# Mutations in a nanobody directed at a bacterial prolyl isomerase

The nanobody covered a surface of a bacterial peptidyl-prolyl cis-trans isomerase where strands bearing an arginine and hydrophobic side chains met a short helical segment and loops with several charged residues. All structures and changes in binding were computed predictions, and none was measured experimentally.

Target sequence: MTVELYADRVPLTVENFVNLARAGFYDGTTFHRVISGFMAQGGDPTGTGTGGPGYQFGDEFHPSLRHDGAGILSMANAGPGTNGSQFFLTFGPTPHLDNKHSVFGKVTDGMDVLRSIRERDPRDREPGDKIETIEINES

Starting nanobody sequence: QVQLVESGGGLVQAGGSLRLSCAASGIISSNADLAWYRQDPGKQRALVARIYDMGFIKYDDSVKGRFTISRDNAKNTVHLQMNSLKPEDTAVYYCNAYRYYSGDDYWGQGTQVTVSS

Structure prediction before any mutation:
């Protein structure tokens, strides 16, 4: 699965994601909350939804970046200004999340992989589908 | 602490309607998943409908088109509008509030819904 990151439009959010990915923070993490027809959420090293990188940072919204289709990469949060490491990928449009969650990328290849991610509630005992690693390529 | 109190259950004839309400005694932020579950005798609680913290709504297939879940953030309540009721809808209905980011999981005491033929 290949994702484009919008570094020019949302540089702080992209920098956070890239720094965590390069540090191996996401290696072996899971998609811990996956809601069929809505989104797949991951990026928590605890696999429970309660974890993060030990810090929070502010929202970063751009007028041209909206939850307007499938494969949108956006930050999960627990309210305004609570971004950490958790992110989600949409299965379809979620426009009600615009200006509430920071969109920072889009799937460019591998939507079939995204749609194959197993549905999961965070209260389930079995671990979610695994992220082996995230490779960052700058061009 | 959050306490959840269900109301609106009762006896109704098949084809009728009921509106269940769940009032929270504490602030349930928009950051919580709100749901209605049902429990049949001898079975585990089963999901009926859920509004996720991000606003997505999911229904069990058996109730799609008949039941509508809604929330009123100003009144700190969640509702289940139950239309076209069938005898098989008879169960104890539970309100649930869950904050996945903190692990908080709150349940009401339940309200009986009985649908007679």
């Amino acid at each position: 699965m290949t994702v484009e990151l919008y570094a020019d439009r949302v540089p702080l959010t992209v920098e956070n994601f890239v720094n965590l990915a390069r540090a191996g923070f996401y290696d072996g993490t899971t998609f811990h909350r996956v809601i069929s027809g809505f989104m797949a959420q991951g990026g928590d090293p605890t696999g429970t939804g309660t974890g993060g990188p030990g810090y929070q940072f502010g929202d970063e919204f751009h007028p041209s970046l909206r939850h307007d289709g499938a494969g949108i990469l956006s930050m999960a949060n627990a309210g305004p200004g609570t971004n950490g490491s958790q992110f989600f990928l949409t299965f379809g449009p979620t426009p009600h999340l615009d200006n509430k969650h920071s969109v920072f990328g889009k799937v460019t290849d591998g939507m079939d992989v995204l749609r194959s991610i197993r549905e999961r509630d965070p209260r389930d005992r079995e671990p979610g589908d695994k992220i082996e690693t995230i490779e960052i390529n700058e061009s | 602490q959050v306490q959840l109190v269900e109301s609106g259950g009762g006896l109704v004839q098949a084809g009728g309607s009921l509106r269940l309400s769940c009032a929270a005694s504490g602030i349930i932020s928009s950051n919580a998943d709100l749901a209605w579950y049902r429990q049949d005798p001898g079975k585990q609680r089963a999901l009926v409908a859920r509004i996720y913290d991000m606003g997505f709504i999911k229904y069990d297939d058996s109730v799609k088109g008949r039941f509508t879940i809604s929330r009123d953030n100003a009144k700190n309540t969640v509702h289940l509008q139950m239309n076209s009721l069938k005898p098989e809808d008879t169960a104890v209905y539970y309100c649930n509030a869950y904050r996945y980011y903190s692990g908080d999981d709150y349940w009401g005491q339940g309200t009986q819904v009985t649908v007679s033929s």

Numbering is sequential along each chain and follows no antibody scheme. At the start, binder D33 in CDR1 and D53 in CDR2 formed salt bridges with target R33. CDR2 also covered target I35, F38 and L97, while CDR3 reached target R33, A78 and R123. Each round was compared with the parent sequence, the best design up to that point.

## Round 1: M54E and S102R

Binder M54 lay against target F38, F88 and L97, with a backbone hydrogen bond to target H96, while S102 grazed target T50. With M54E and S102R, predicted affinity increased, and both were kept. E54 gave up target F88 but replaced binder D53 as a salt-bridge partner of target R33. R102 remained peripheral. The new bridge may have helped, though this round did not separate the mutations.

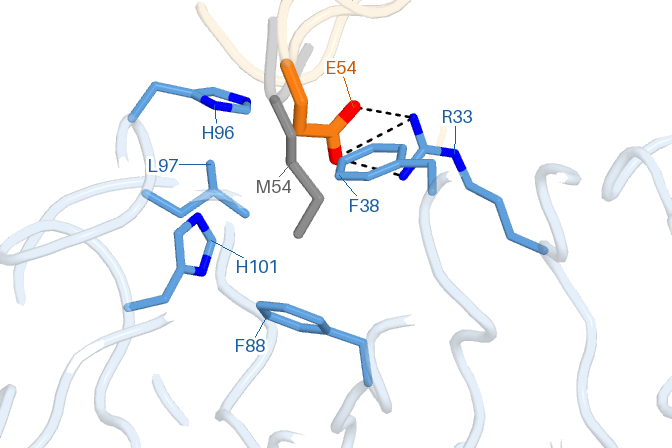
M54E with target R33, F38, F88, H96 and L97, showing the old side chain in gray, the new in orange and target residues in blue. Here and below, any dashes link polar atoms that lie close in one sampled model; the text goes by what most predictions agree on, which may be fewer bonds.

## Round 2: N96Q and Y101T

In CDR3, N96 hydrogen-bonded to target R123, and Y101 rested on target A76, N77, A78 and Q86. Together, N96Q and Y101T were predicted to diminish binding. Q96 only brushed target R123, T101 retained just target A78, and binder R50 lost its salt bridge to target D121. Any of these losses could have contributed.

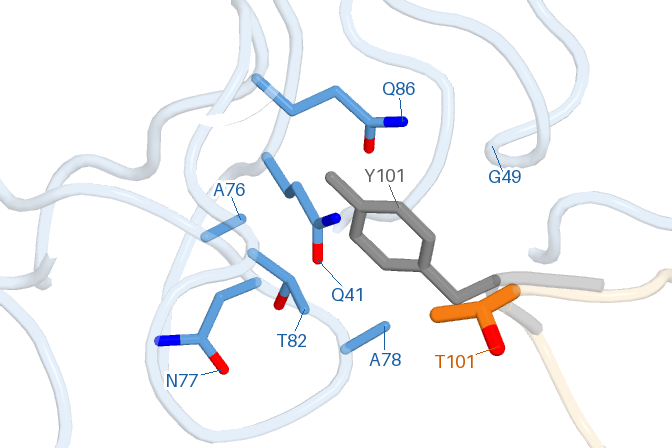
Y101T beside target A76, N77, A78 and Q86.

## Round 3: K58H and G103Y

K58H replaced a CDR2 lysine paired with target E119, and G103Y a CDR3 glycine that skimmed target T50. Predicted affinity decreased. Y103 reached target T48 and P122, hydrogen-bonding to the latter's backbone, but H58 made no stable contact and the bridge from binder R50 to target D121 disappeared. The lost charge pairs may have outweighed the added packing.

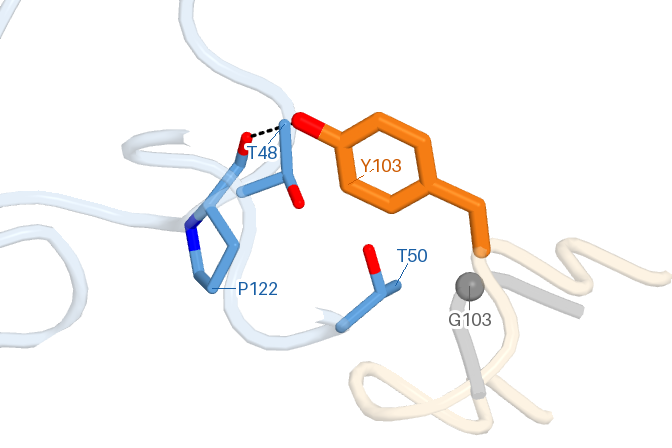
G103Y with target T48, T50 and P122.

## Round 4: Y52L

Y52 in CDR2 sat against target I35. Changing it to leucine was predicted to diminish binding. L52 touched both I35 and F38 of the target, so the contacts did not explain the result. A flat aromatic ring may simply have fitted better than a branched side chain.

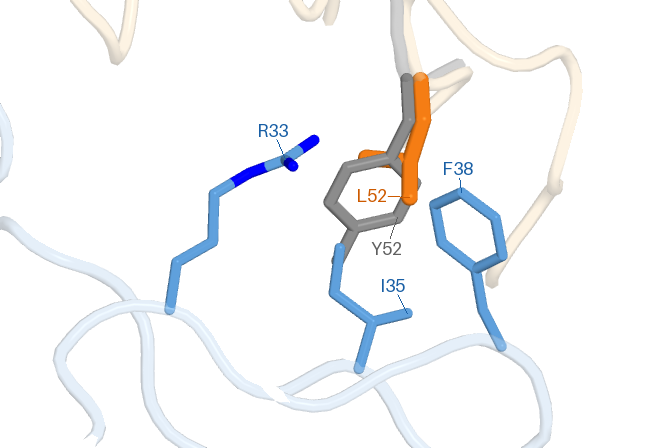
Y52L near target R33, I35 and F38.

## Round 5: S30W

S30W put a bulky ring in CDR1, where serine had made only glancing contact with target A78. Predicted affinity was essentially unchanged, and the parent sequence was retained. W30 found no lasting partner, suggesting that this position lay outside the working interface.

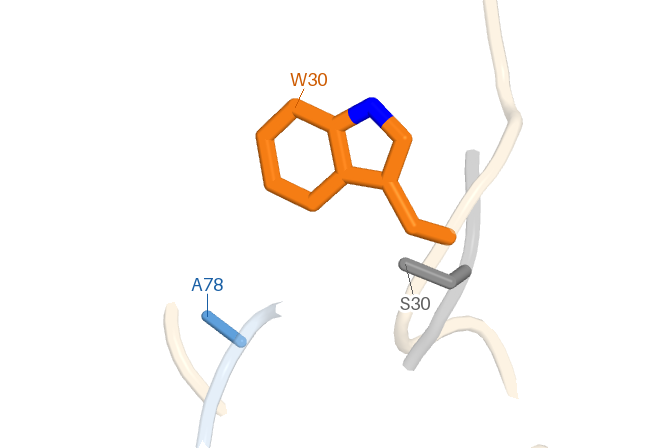
S30W and target A78.

## Round 6: R50Y and E54N

Binder R50 paired with target D121, close to the like charge of target R123. Binder E54 bridged to target R33 and contacted target F38, H96 and L97. R50Y with E54N decreased predicted affinity. Y50 hydrogen-bonded to target R123, and N54 lay against target F38 and H96. Relieving the repulsion apparently did not make up for the missing salt bridges.

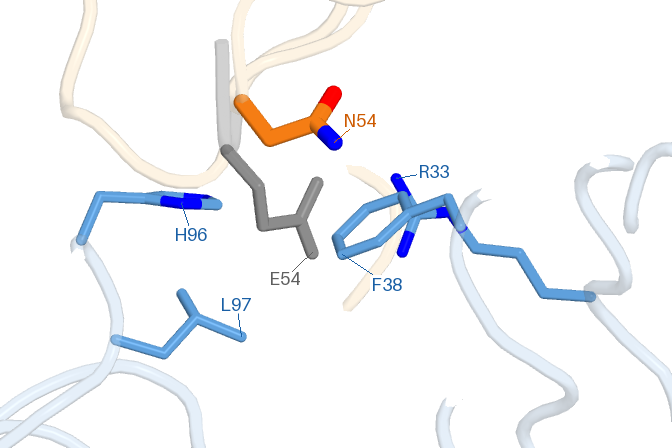
E54N among target R33, F38, H96 and L97.

## Round 7: Y100E

The ring of Y100 in CDR3 leaned on target R33. Substituting glutamate was predicted to boost binding, and Y100E entered the parent sequence. E100 formed a salt bridge with target R33, hydrogen-bonded to target H32 and touched target G49 and P122, although binder Y101 lost some packing. A slimmer, flexible polar side chain seemed to suit this polar site.

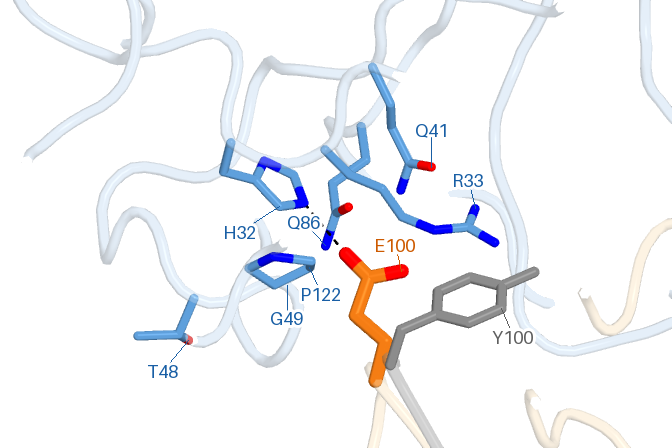
Y100E with target H32, R33, G49 and P122.

## Round 8: E54S

E54S shortened and neutralized the binder residue that joined target R33 to target F38, H96 and L97. Predicted affinity decreased sharply. S54 kept only target F38, and regained packing by binder Y101 did not compensate. Serine probably lacked both the charge to hold the arginine and the length to cover the hydrophobic patch.

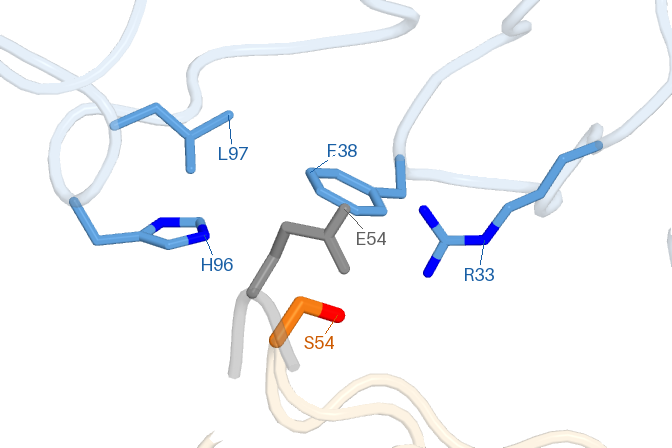
E54S beside target R33, F38, H96 and L97.

## Round 9: D33P and Y52L

Binder D33 formed a salt bridge with target R33, and Y52 covered target I35. Combining D33P with Y52L was predicted to diminish binding greatly. The nanobody could not be placed reliably, leaving its contacts unknown. Because Y52L alone had cost less, proline probably added to the damage by removing the charge or distorting the backbone.

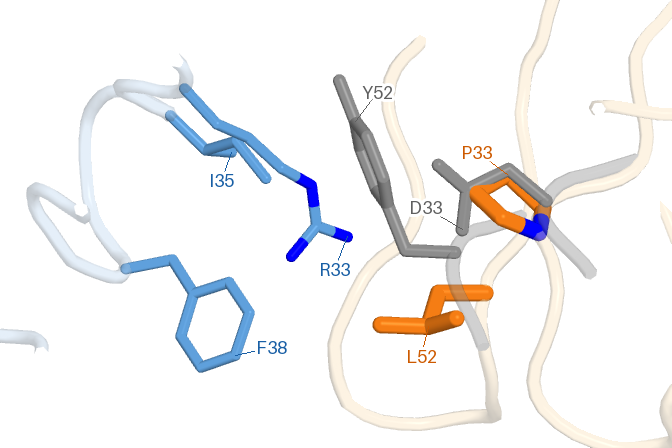
D33P and Y52L laid onto the earlier design's pose, with target R33, I35 and F38.

## Round 10: D33N and E54G

D33N and E54G each removed a binder carboxylate that had paired with target R33; E54 had also contacted target F38, H96 and L97. A large decrease in predicted affinity followed. The modelled arrangement was too uncertain to assign contacts. The result was consistent with a need for acids around the arginine, although neither mutation's share could be isolated.

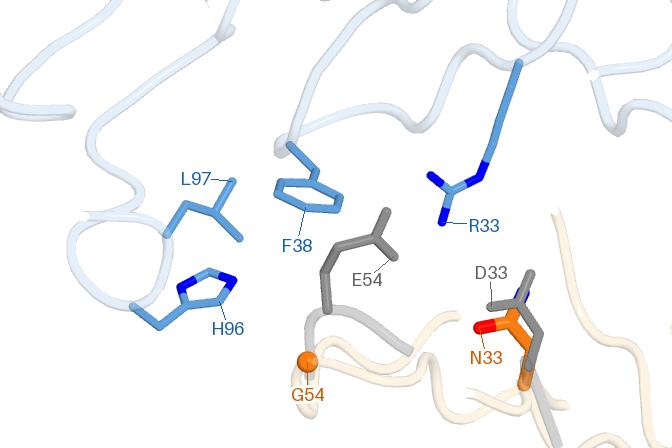
E54G and D33N with target R33, F38, H96 and L97.

## Round 11: D53G and R99N

Neither D53 in CDR2 nor R99 in CDR3 touched the target consistently in the parent sequence. Predicted affinity increased with D53G and R99N, and both were carried forward. The new residues also lacked stable partners, and binder E100 lost its contact with target P122, so the contacts offered no explanation. An indirect effect on loop shape was possible.

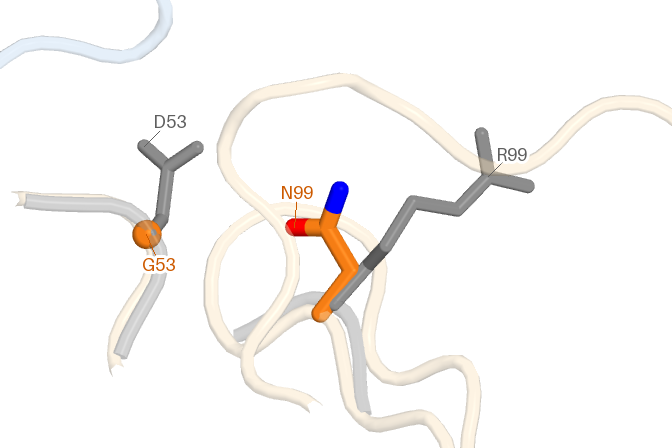
D53G and R99N, with no target residue near enough to be drawn.

## Round 12: F56Y and R102G

F56 in CDR2 nestled against target I35, G37 and F38, while binder R102 scarcely reached target T50. The pair F56Y and R102G was predicted to diminish binding. Y56 preserved the packing and added a hydrogen bond to the backbone of target S36, and G102 stayed marginal. These contacts did not account for the decrease, and either mutation could have caused it.

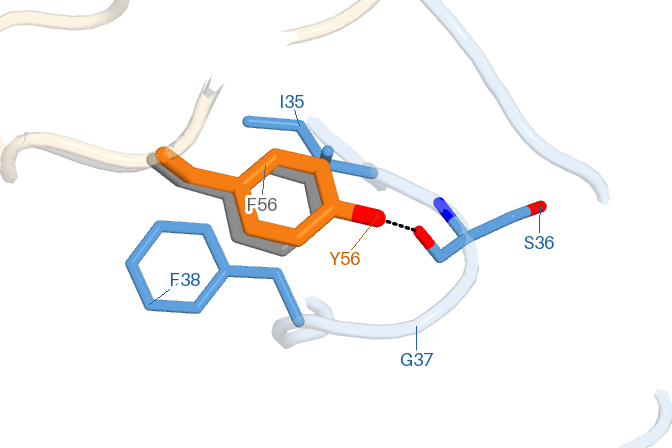
F56Y against target I35, S36, G37 and F38.

## Round 13: E100Q

E100Q exchanged an acid for an amide at a binder position then bridged to target R33 and hydrogen-bonded to target H32 and Q41. Predicted affinity increased, and Q100 was adopted. It lay along target R33 and kept the bond to target Q41. With binder D33 and E54 already pairing with the arginine, a further charge may not have repaid the cost of shedding its water.

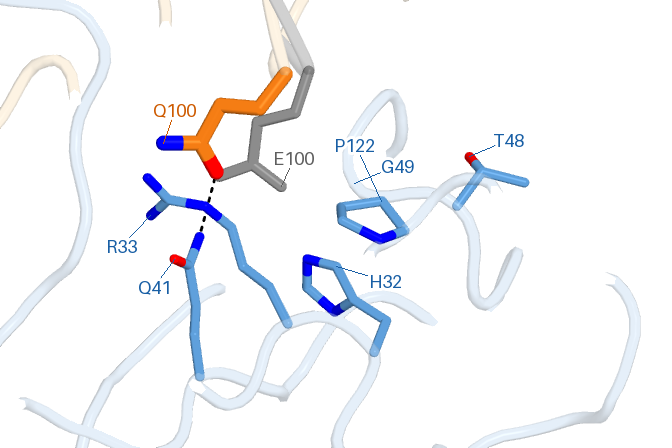
E100Q near target H32, R33 and Q41.

## Round 14: E54M

E54M restored the starting methionine in place of the binder glutamate that paired with target R33. The reversion was predicted to diminish binding substantially. M54 contacted target F38, F88 and L97 and retained the backbone hydrogen bond to target H96, but made no salt bridge. This single mutation suggested that charge mattered more here than extra hydrophobic contact.

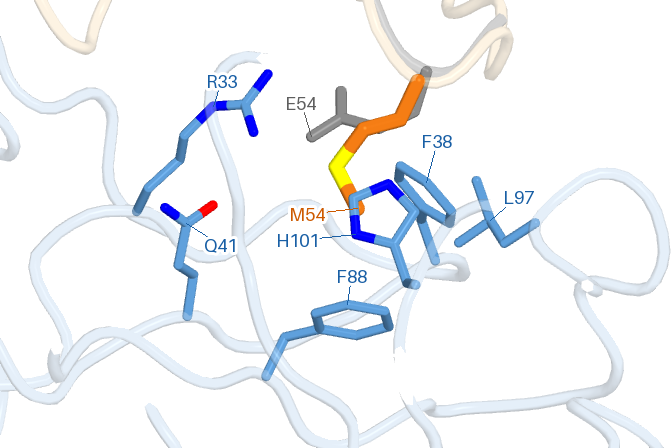
E54M with target R33, F38, F88 and L97.

## Round 15: Y98T and Q100H

In CDR3, Y98 rested on target P122 and R123, and Q100 engaged target R33 and Q41. After Y98T and Q100H, predicted affinity decreased steeply. T98 lost target P122, and H100 traded the hydrogen bond to target Q41 for one to target R33. Binder Y37 gained a hydrogen bond to target R123, but binder R50 parted from target D121. Either mutation may have disturbed the fit.

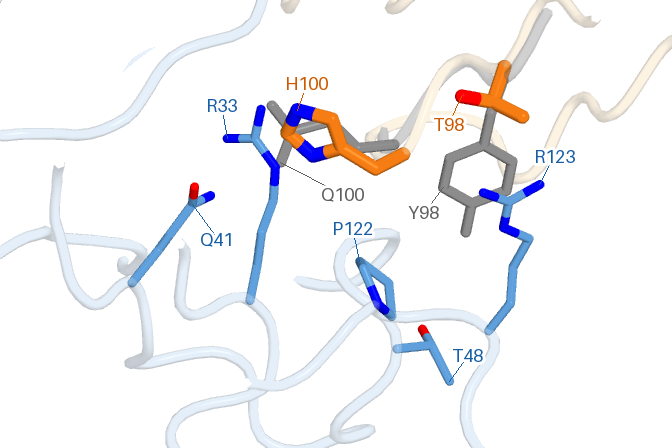
Q100H and Y98T with target R33, Q41, P122 and R123.

## Round 16: N31S

N31 in CDR1 hydrogen-bonded to the backbone of target A78. Shortening it to serine left predicted affinity about level, and the mutation was not kept. S31 had no persistent contact, which implied that this hydrogen bond contributed little.

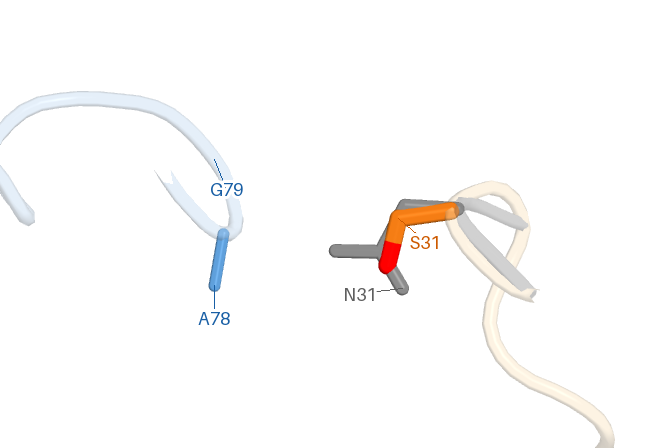
N31S beside target A78 and G79.

## Round 17: D33E and Y101T

Binder D33 paired with target R33, while Y101 lay over target N77 and A78 and hydrogen-bonded to the former's backbone. D33E with Y101T was predicted to diminish binding. E33 kept the bridge but approached the like charge of target D121, and T101 touched only target A78. Binder N31 and Q100 also lost their hydrogen bonds. Repulsion, reduced packing or both may have been responsible.

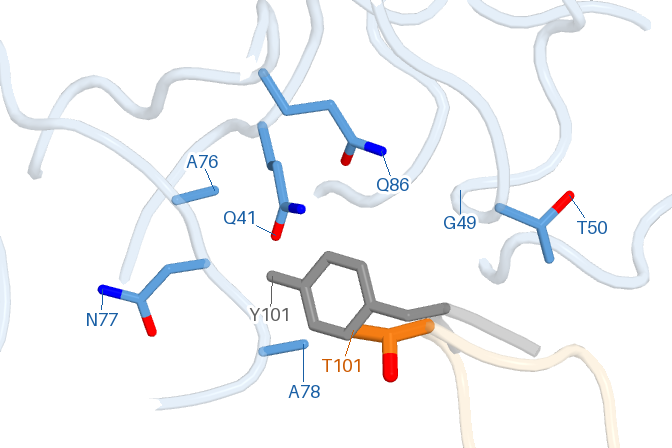
Y101T near target A76, N77, A78 and Q86.

## The design carrying D53G, M54E, R99N, Y100Q and S102R

The best design emerged from round 13. Its predicted affinity was far higher than that of the starting nanobody, and its interface was modelled with confidence.

Final sequence: QVQLVESGGGLVQAGGSLRLSCAASGIISSNADLAWYRQDPGKQRALVARIYGEGFIKYDDSVKGRFTISRDNAKNTVHLQMNSLKPEDTAVYYCNAYNQYRGDDYWGQGTQVTVSS

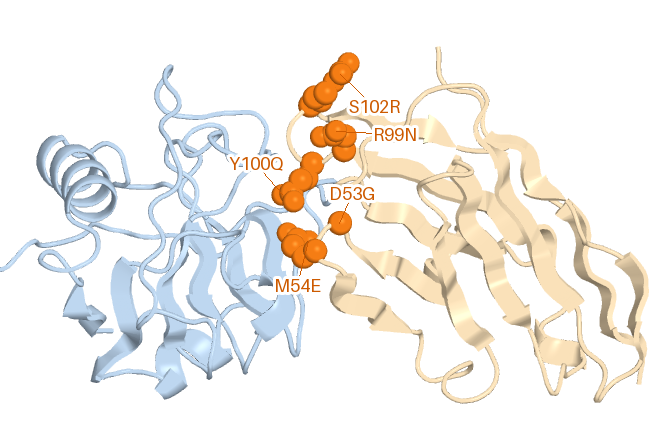
The final complex, with the target in pale blue, the binder in pale orange and side chains that differ from the start as orange spheres.

## What the predictions favored

Above all, the predictions favored acidic side chains at binder positions 33 and 54, both paired with target R33. Glutamate at 54 combined that charge with packing on target F38 and L97. At nearby binder position 100, neutral glutamine was preferred to glutamate, and glutamate to tyrosine.

Around this center, the favored design kept aromatic rings: Y52 and F56 on the patch around target I35, Y98 on target P122 and R123, and Y101 on target N77 and A78. Binder R50, K58 and D105 paired with target D121, E119 and R123, respectively. Of these binder positions, only 52 was mutated alone, so support for the others was less direct. Binder G53, N99 and R102 were carried along without a clear contact role, and positions 30 and 31 tolerated the substitutions tried.

The predictions argued against neutralizing binder position 54 or replacing the ring at 52 with leucine. More tentatively, they disfavored altering binder D33, shrinking the tyrosines at 98 and 101, or giving up the outer salt bridges for extra packing or hydrogen bonds.